# Changing a nanobody's interface with a DUF4170 protein

The starting design was a 119-residue nanobody set against the helices, strands and loops of a DUF4170 domain-containing protein from Acetobacteraceae. Nothing was measured in the laboratory: all structures and effects on binding are a model's predictions.

Target: MNDPLASREIWVVWGGIFRDTSFTDLEAGTEELHGPFHSLADAEKVWLERMRRMVDIASHRLFVLRAVPAAGNTP

Starting design: QVQLQESGGGLVQAGGSLRLSCAASGIFKDANAAAWYRQTPGKQRERIAIINESGLTIYVDSVKGRFTISRDDAKNTMYLQMNSLIPEDTAVYYCNLVNARRFDINVFWGRGTQVTVSS

Structure prediction before any mutation:
Amino acid sequence: MNDPLASREIWVVWGGIFRDTSFTDLEAGTEELHGPFHSLADAEKVWLERMRRMVDIASHRLFVLRAVPAAGNTP
Amino acid sequence: QVQLQESGGGLVQAGGSLRLSCAASGIFKDANAAAWYRQTPGKQRERIAIINESGLTIYVDSVKGRFTISRDDAKNTMYLQMNSLIPEDTAVYYCNLVNARRFDINVFWGRGTQVTVSS
Repeated sequence: MNDPLASREIWVVWGGIFRDTSFTDLEAGTEELHGPFHSLADAEKVWLERMRRMVDIASHRLFVLRAVPAAGNTP
Repeated sequence: QVQLQESGGGLVQAGGSLRLSCAASGIFKDANAAAWYRQTPGKQRERIAIINESGLTIYVDSVKGRFTISRDDAKNTMYLQMNSLIPEDTAVYYCNLVNARRFDINVFWGRGTQVTVSS
């Protein structure tokens, strides 16, 4: 186990094909979740690969999301 | 509240160039990704270019090599440099901005700017 109190980043890449370009409702069966990643660079590598493959689908979108500790920091 | 305003559209001869700008009234520097879309009458809006906060870019094949997306976080502005324009590029161009840093996802759209390429 590495130092658990060191700044370990946790990133995920989440999204899919949405019903339209408001990006509010995912089309059934299209959700993607990739990760966890421990650096932005690793997450962006997957984001780039997946977004490029789906570039012609206007309602496809992936979000690079950083997790934050829940210990009193959740609004 | 982030508000987006596109500018730089207009009428241009085939083979010409235009630079579109997308000014954000809020905090553009917090955006994880920004994109340009375009829409022609009778067709669905298509995505043509994306740039993320690290400067990684993706283009559809129809504009690759001719269009360049860029961002200037200090000026809260995104750009689309459009070169070697052809009549098929005629469309309303929309800027799009996503702020998605902590599972708090916010998606913003501009009102669009018309680009017309004459032969």

Numbering is sequential along each chain, not by an antibody scheme, and residues belong to the binder unless assigned to the target.

In CDR2, Ile50 and Ile58 covered target Trp47 and Met51, while Asn52 and Ser54 hydrogen-bonded to target Glu44. CDR3 lay across target Trp14, Phe23, Phe63 and Leu65, with Asn96 hydrogen-bonded to target Arg61. Framework residues Tyr37, Arg47 and Trp109 held the target's backbone. Each candidate was made from the best design so far.

## Ala33Gly and Ile58Val

Ala33, in CDR1, grazed target Arg61, and Ile58 lay against target Trp47, Leu48, Met51, Arg52 and Val55. Shortening both gave a far better predicted binder, which was carried forward. Val58 retained all those contacts except target Leu48, and the Gly33 backbone hydrogen-bonded to target Arg61. Less bulk may have allowed a closer fit, though neither change was tested alone.

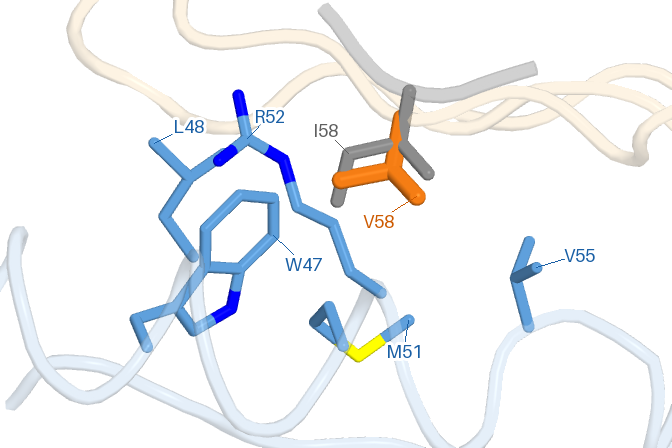
Ile58Val, with the old side chain gray, the new one orange, and target Trp47, Leu48, Met51, Arg52 and Val55 blue. Each close-up shows one of several predicted models, with close polar atoms joined by dashes; some don't hold up in repeat predictions, and the text doesn't count them.

## Ile50Leu and Ser54Leu

Ile50 touched target Trp47, Met51 and Arg61, while Ser54 bonded to target Glu44. With leucine at both positions, computed binding fell sharply, and no reliable pose emerged. Leucine cannot replace serine's hydroxyl and branches differently from isoleucine; either difference could have mattered.

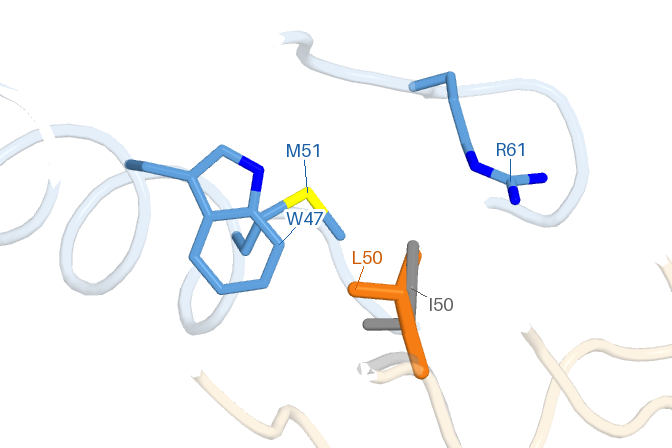
Ile50Leu overlaid on the earlier pose, beside target Trp47, Met51 and Arg61.

## Gly33Ser, Ser54Lys, Leu56Trp and Phe103Tyr

Gly33 bonded to target Arg61, Ser54 and Leu56 met target Glu44, and Phe103 touched target Trp14. This candidate was a far poorer predicted binder and could not be placed with confidence. Two larger side chains may have crowded CDR2 against the target helix.

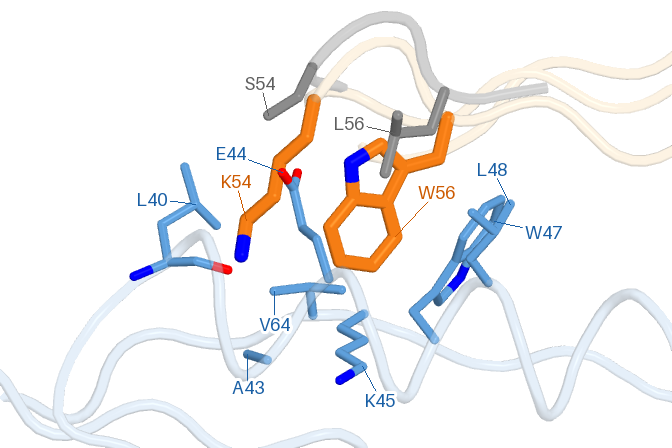
Leu56Trp and Ser54Lys overlaid on the earlier pose, near target Glu44, Trp47 and Leu48.

## Leu56Ala, Val58Trp, Val98Asp and Ile105Val

Leu56 and Val58 lined the target helix, while Val98 and Ile105 shared target Phe63. The changes were predicted to impair binding greatly, leaving the pose uncertain. Tryptophan's bulk and aspartate's charge beside aromatic rings are both plausible causes.

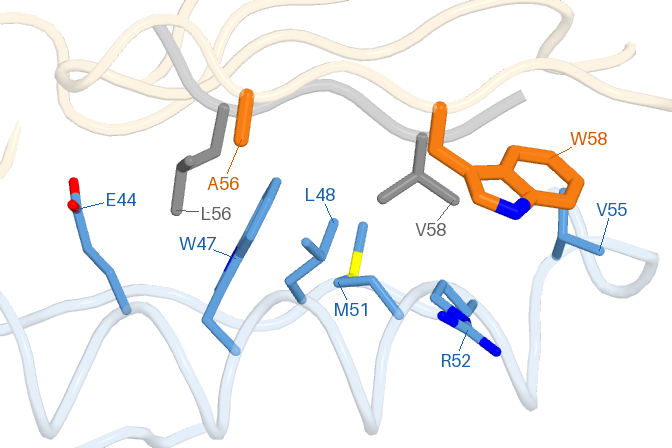
Val58Trp and Leu56Ala with target Glu44, Trp47, Met51 and Val55.

## Ile50Ala, Ser54Arg, Asn96Asp and Ile105Val

Ile50 and Ile105 supplied hydrophobic packing, while Ser54 and Asn96 bonded to target Glu44 and Arg61, respectively. Computed binding went down steeply. Both hydrogen bonds became salt bridges, but Ala50 scarcely reached target Met51, and Val105 lost target Trp14. The charge pairs apparently could not repay the lost packing.

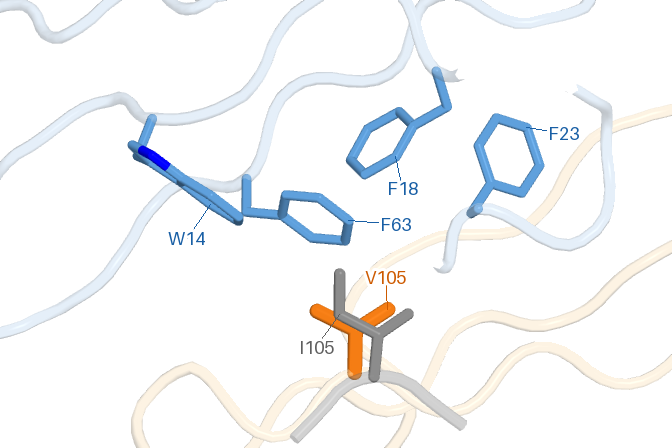
Ile105Val with target Trp14, Phe18, Phe23 and Phe63.

## Ala35Tyr and Ile50Gln

Ala35 only brushed target Arg61, which Ile50 contacted along with target Trp47 and Met51. The candidate was predicted to bind far more weakly and had no dependable pose. Tyrosine may have lacked room, or polar glutamine may have suited the hydrophobic patch poorly.

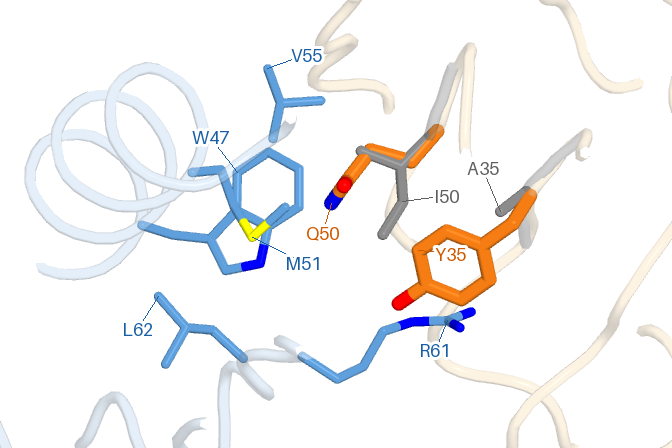
Ile50Gln and Ala35Tyr overlaid on the earlier pose, near target Trp47, Met51 and Arg61.

## Leu56Ser and Phe103Leu

Leu56 rested on target Glu44, and Phe103 on target Trp14. Together the replacements were expected to hurt binding. Ser56 made only glancing contacts, Leu103 met target Leu65 instead, and Asn52 lost its bond to target Glu44. Leu56 may therefore have supported the neighboring polar contact.

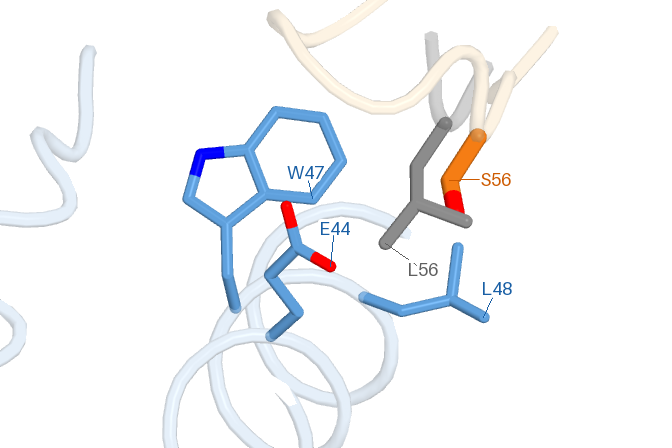
Leu56Ser with target Glu44, Trp47 and Leu48.

## Ile50Arg and Asn52Tyr

Ile50 and Asn52 both touched target Trp47, and Asn52 also bonded to target Glu44. The result was a much poorer predicted binder with no trustworthy pose. Placing a charge on the hydrophobic patch was probably costly, although tyrosine may have contributed.

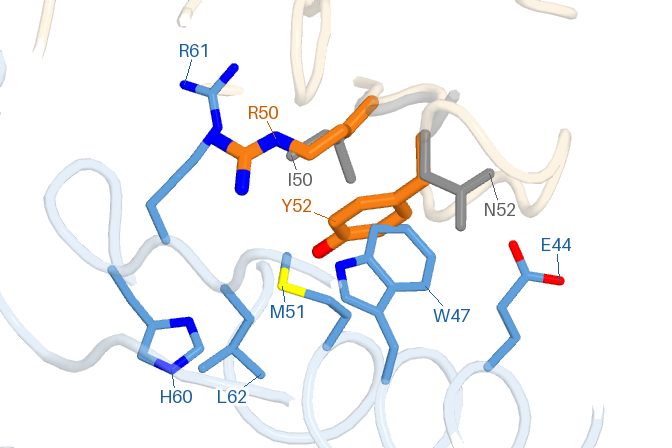
Asn52Tyr and Ile50Arg overlaid on the earlier pose, near target Glu44, Trp47, Met51 and Arg61.

## Gly33Glu, Ala34Gly, Glu53Ile and Val107Asn

Gly33 bonded to target Arg61, which Ala34 grazed. Glu53 had no steady partner, and Val107 touched target Phe23. Computed binding went up, and all four changes were kept.

Glu33 formed a salt bridge with target Arg61, hydrogen-bonded to target Trp47 and touched target Phe63. Asn107 stayed against target Phe23 while bonding to the backbone of target Thr21 and Ser22. Positions 34 and 53 gained no contacts, so the new polar pairings are the likeliest explanation, though none was isolated.

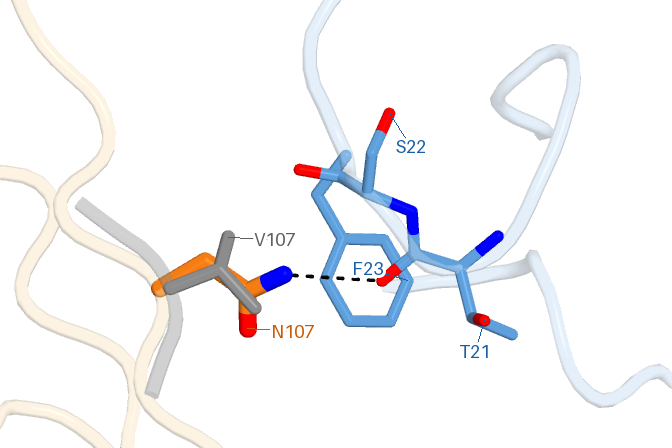
Val107Asn with target Thr21, Ser22 and Phe23.

## Asn32Thr and Asn107Gln

Asn32 skimmed the target strand around Phe63, and Asn107 held the backbone of target Thr21 and Ser22. This pair was predicted to impair binding. Thr32 had no steady contact, and Gln107 touched target Ser22 without either hydrogen bond. Its extra methylene may have carried the amide out of position.

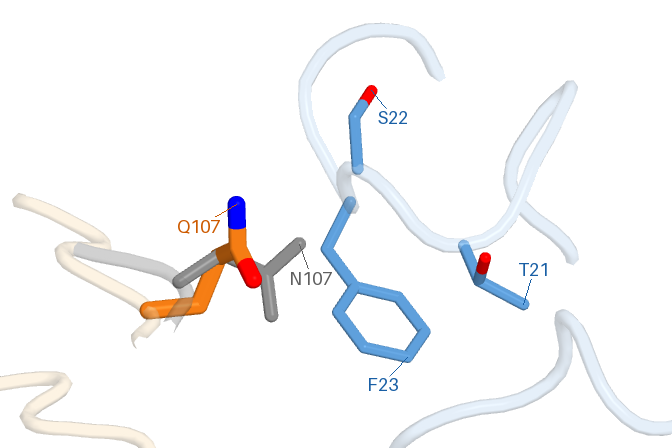
Asn107Gln with target Thr21, Ser22 and Phe23.

## Thr57Tyr and Ile105Thr

Thr57 hardly reached target Leu48, whereas Ile105 sat among target Trp14, Phe18 and Phe63. Computed binding was essentially unchanged, and the changes were not kept. Tyr57 remained peripheral, Thr105 lost its packing, and Trp109 lost its bond to target Thr21. The contacts do not explain why this cost so little.

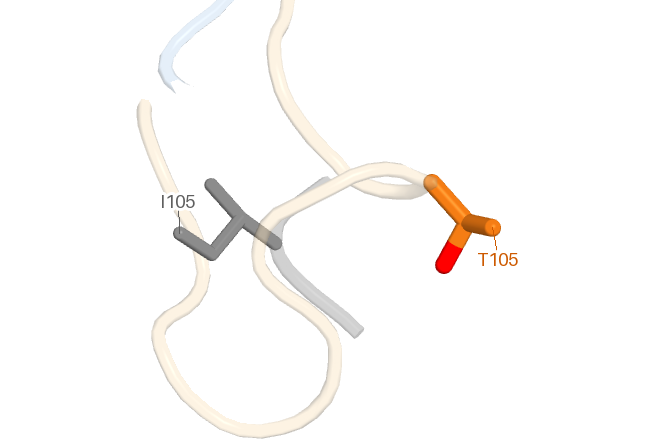
Ile105Thr, with the old binder overlaid on the new pose and no target residue near enough to draw.

## Glu33Trp and Ser54Ala

Glu33 linked target Trp47, Arg61 and Phe63, while Ser54 bonded to target Glu44. Replacing them was expected to hurt binding badly. Trp33 merely leaned on target Arg61, and neither Ala54 nor Asn52 bonded to target Glu44. Losing partners for two target charges probably explains the decline.

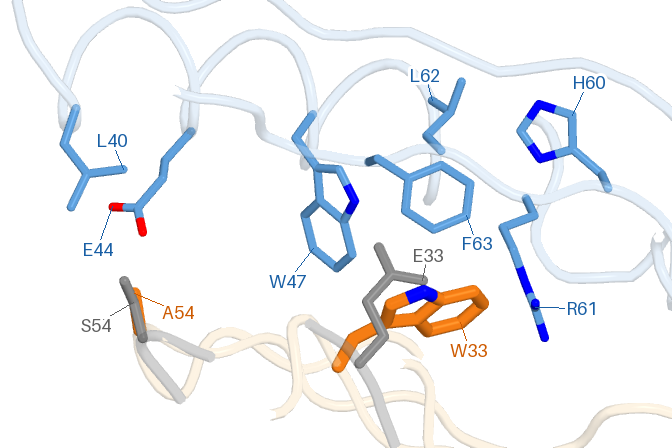
Glu33Trp and Ser54Ala with target Glu44, Trp47, Arg61 and Phe63.

## Ile50Tyr, Val58Glu, Tyr59Met and Ile105Gln

Ile50 and Val58 covered target Trp47 and Met51, Tyr59 brushed target Val55, and Ile105 met the target's aromatic cluster. The candidate was predicted to bind much more weakly, and its placement was unresolved. Added bulk and polarity may have disrupted the hydrophobic contacts.

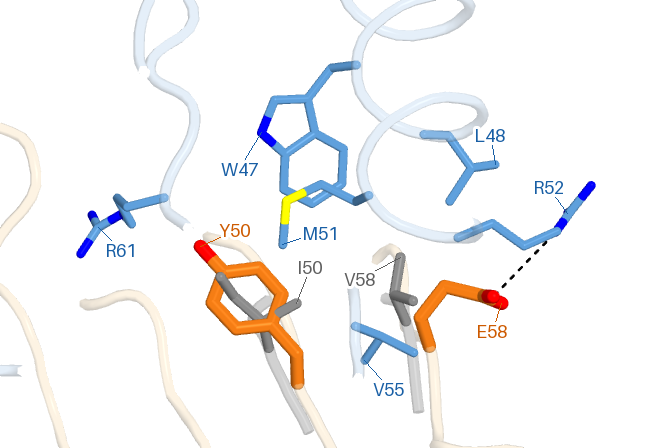
Ile50Tyr and Val58Glu with target Trp47, Met51, Arg52 and Val55.

## Thr57Ala and Val98Ala

Thr57 lay at the edge of target Leu48, and Val98 touched target Phe23, Arg61 and Phe63. With two alanines, the candidate was predicted to bind more tightly and became the best design so far. Ala57 stayed peripheral, Ala98 retained only target Phe63, and Ile105 gained target Phe23. CDR3 may have settled more comfortably, but two hydrogen bonds to target Thr21 disappeared, so the contacts offer only a partial explanation.

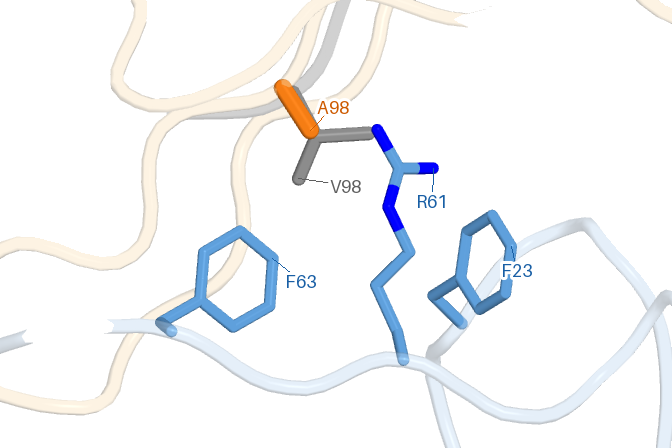
Val98Ala with target Phe23, Arg61 and Phe63.

## Ala35Ser and Ala100Asn

Ala35 grazed target Arg61, and Ala100 nestled among target Trp14, Phe63 and Leu65. The polar replacements made a poorer predicted binder. Ser35 found no steady partner, and both Asn100 and Phe103 lost target Trp14. This hydrophobic spot may prefer a small nonpolar side chain.

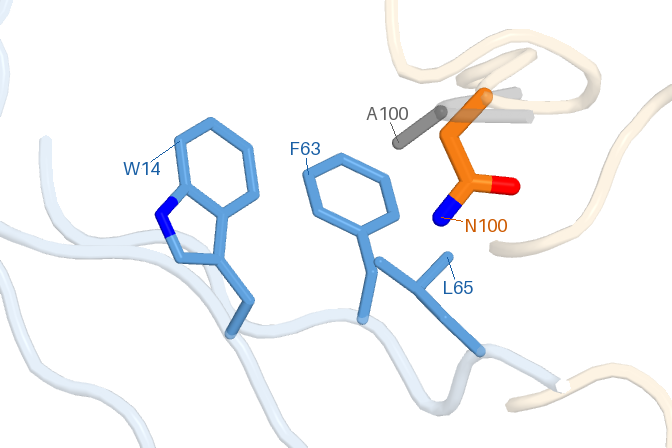
Ala100Asn with target Trp14, Phe63 and Leu65.

## Asn52Trp, Ser54Gly, Ala57Ser and Val58Ile

Asn52 and Ser54 bonded to target Glu44, Ala57 brushed target Leu48, and Val58 lay along the same helix. Computed binding dropped greatly. Trp52 kept the hydrogen bond and Ile58 regained target Leu48, but Gly54 lost contact, and Ile50 left target Met51. The larger side chains may have displaced their neighbors.

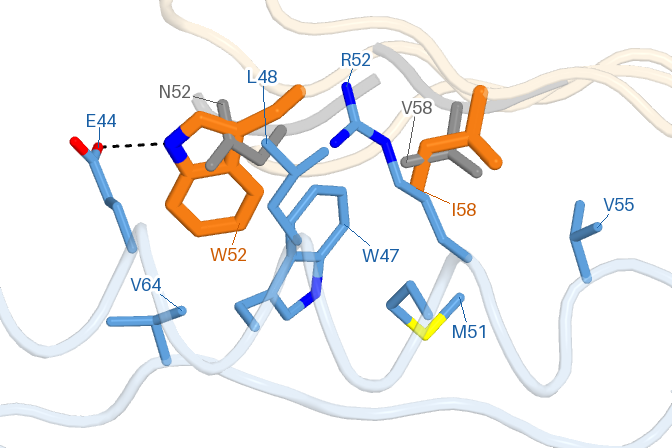
Val58Ile and Asn52Trp with target Glu44, Trp47, Leu48, Met51 and Val64.

## Ala35Val, Leu56Met, Val58Glu and Asn96Asp

Ala35 and Asn96 faced target Arg61, Leu56 touched target Glu44, and Val58 covered target Trp47 and Met51. These changes were predicted to impair binding. Glu58 and Asp96 formed salt bridges with target Arg52 and Arg61, respectively, but the pose shifted. Glu33 lost its own bridge and approached negatively charged target Glu44, which probably offset the gains.

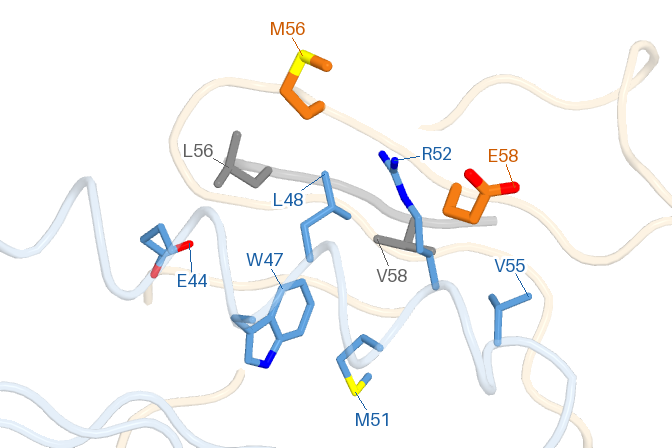
Val58Glu and Leu56Met with target Glu44, Leu48, Arg52 and Val55.

## Asn32Lys, Ser54Asn, Asn99Leu and Ile105Leu

Asn32, Ile105 and, marginally, Asn99 touched target Phe63, while Ser54 bonded to target Glu44. A far poorer predicted binder resulted. Asn54 preserved the bond, but Lys32 and Leu99 drew away from target Phe63, and Leu105 lost target Phe23. These modest losses do not fully explain so large a decline.

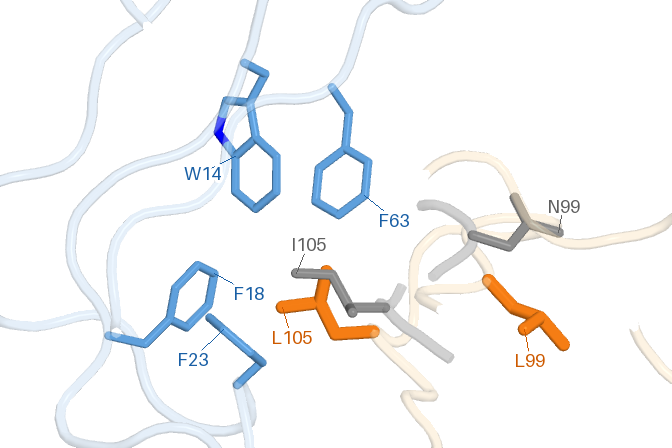
Ile105Leu and Asn99Leu with target Trp14, Phe18, Phe23 and Phe63.

## Asn52Arg and Phe103Tyr

Asn52 met target Glu44 and Trp47, and Phe103 rested on target Trp14 and Leu65. Computed binding stayed about level, and neither change was adopted. The binder's new Arg52 formed a salt bridge with target Glu44, while Tyr103 lost steady contact. Gain and loss may have cancelled.

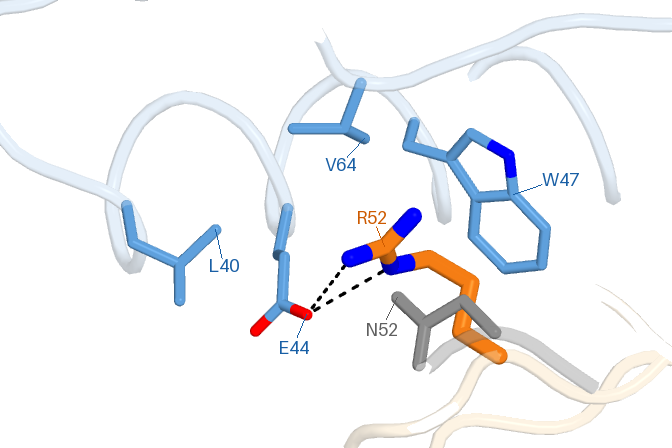
Asn52Arg with target Leu40, Glu44, Trp47 and Val64.

## The resulting design and the target's preferences

The best design overall came from the Thr57Ala and Val98Ala candidate. It differed from the start by Ala33Glu, Ala34Gly, Glu53Ile, Thr57Ala, Ile58Val, Val98Ala and Val107Asn, and was a far better predicted binder with a confidently modelled interface.

Final design: QVQLQESGGGLVQAGGSLRLSCAASGIFKDANEGAWYRQTPGKQRERIAIINISGLAVYVDSVKGRFTISRDDAKNTMYLQMNSLIPEDTAVYYCNLANARRFDINNFWGRGTQVTVSS

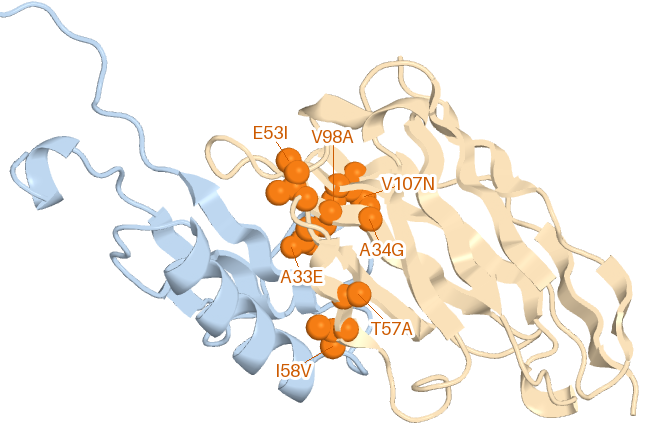
The final complex, with the target pale blue, the binder pale orange and the changed side chains as orange spheres.

The predictions favor compact hydrophobic side chains on two patches: Ile50 and Val58 against target Trp47 and Met51, and Ala98, Ala100 and Ile105 around target Phe63, with Phe103 alongside. Every candidate that replaced Ile50 fared far worse, although each carried other changes. Position 105 tolerated threonine in one pairing.

They also favor polar groups of suitable reach: Glu33 and Asn96 for target Arg61, Asn52 and Ser54 for target Glu44 with Leu56 beside them, and Asn107 for the backbone of target Ser22. Framework Tyr37 and Arg47 supply further bonds to the target's backbone.

Because changes always came in groups, these preferences are inferences. On that evidence, the predictions argue against crowding the target helix, removing partners of its charged residues, or giving up hydrophobic packing to gain a salt bridge.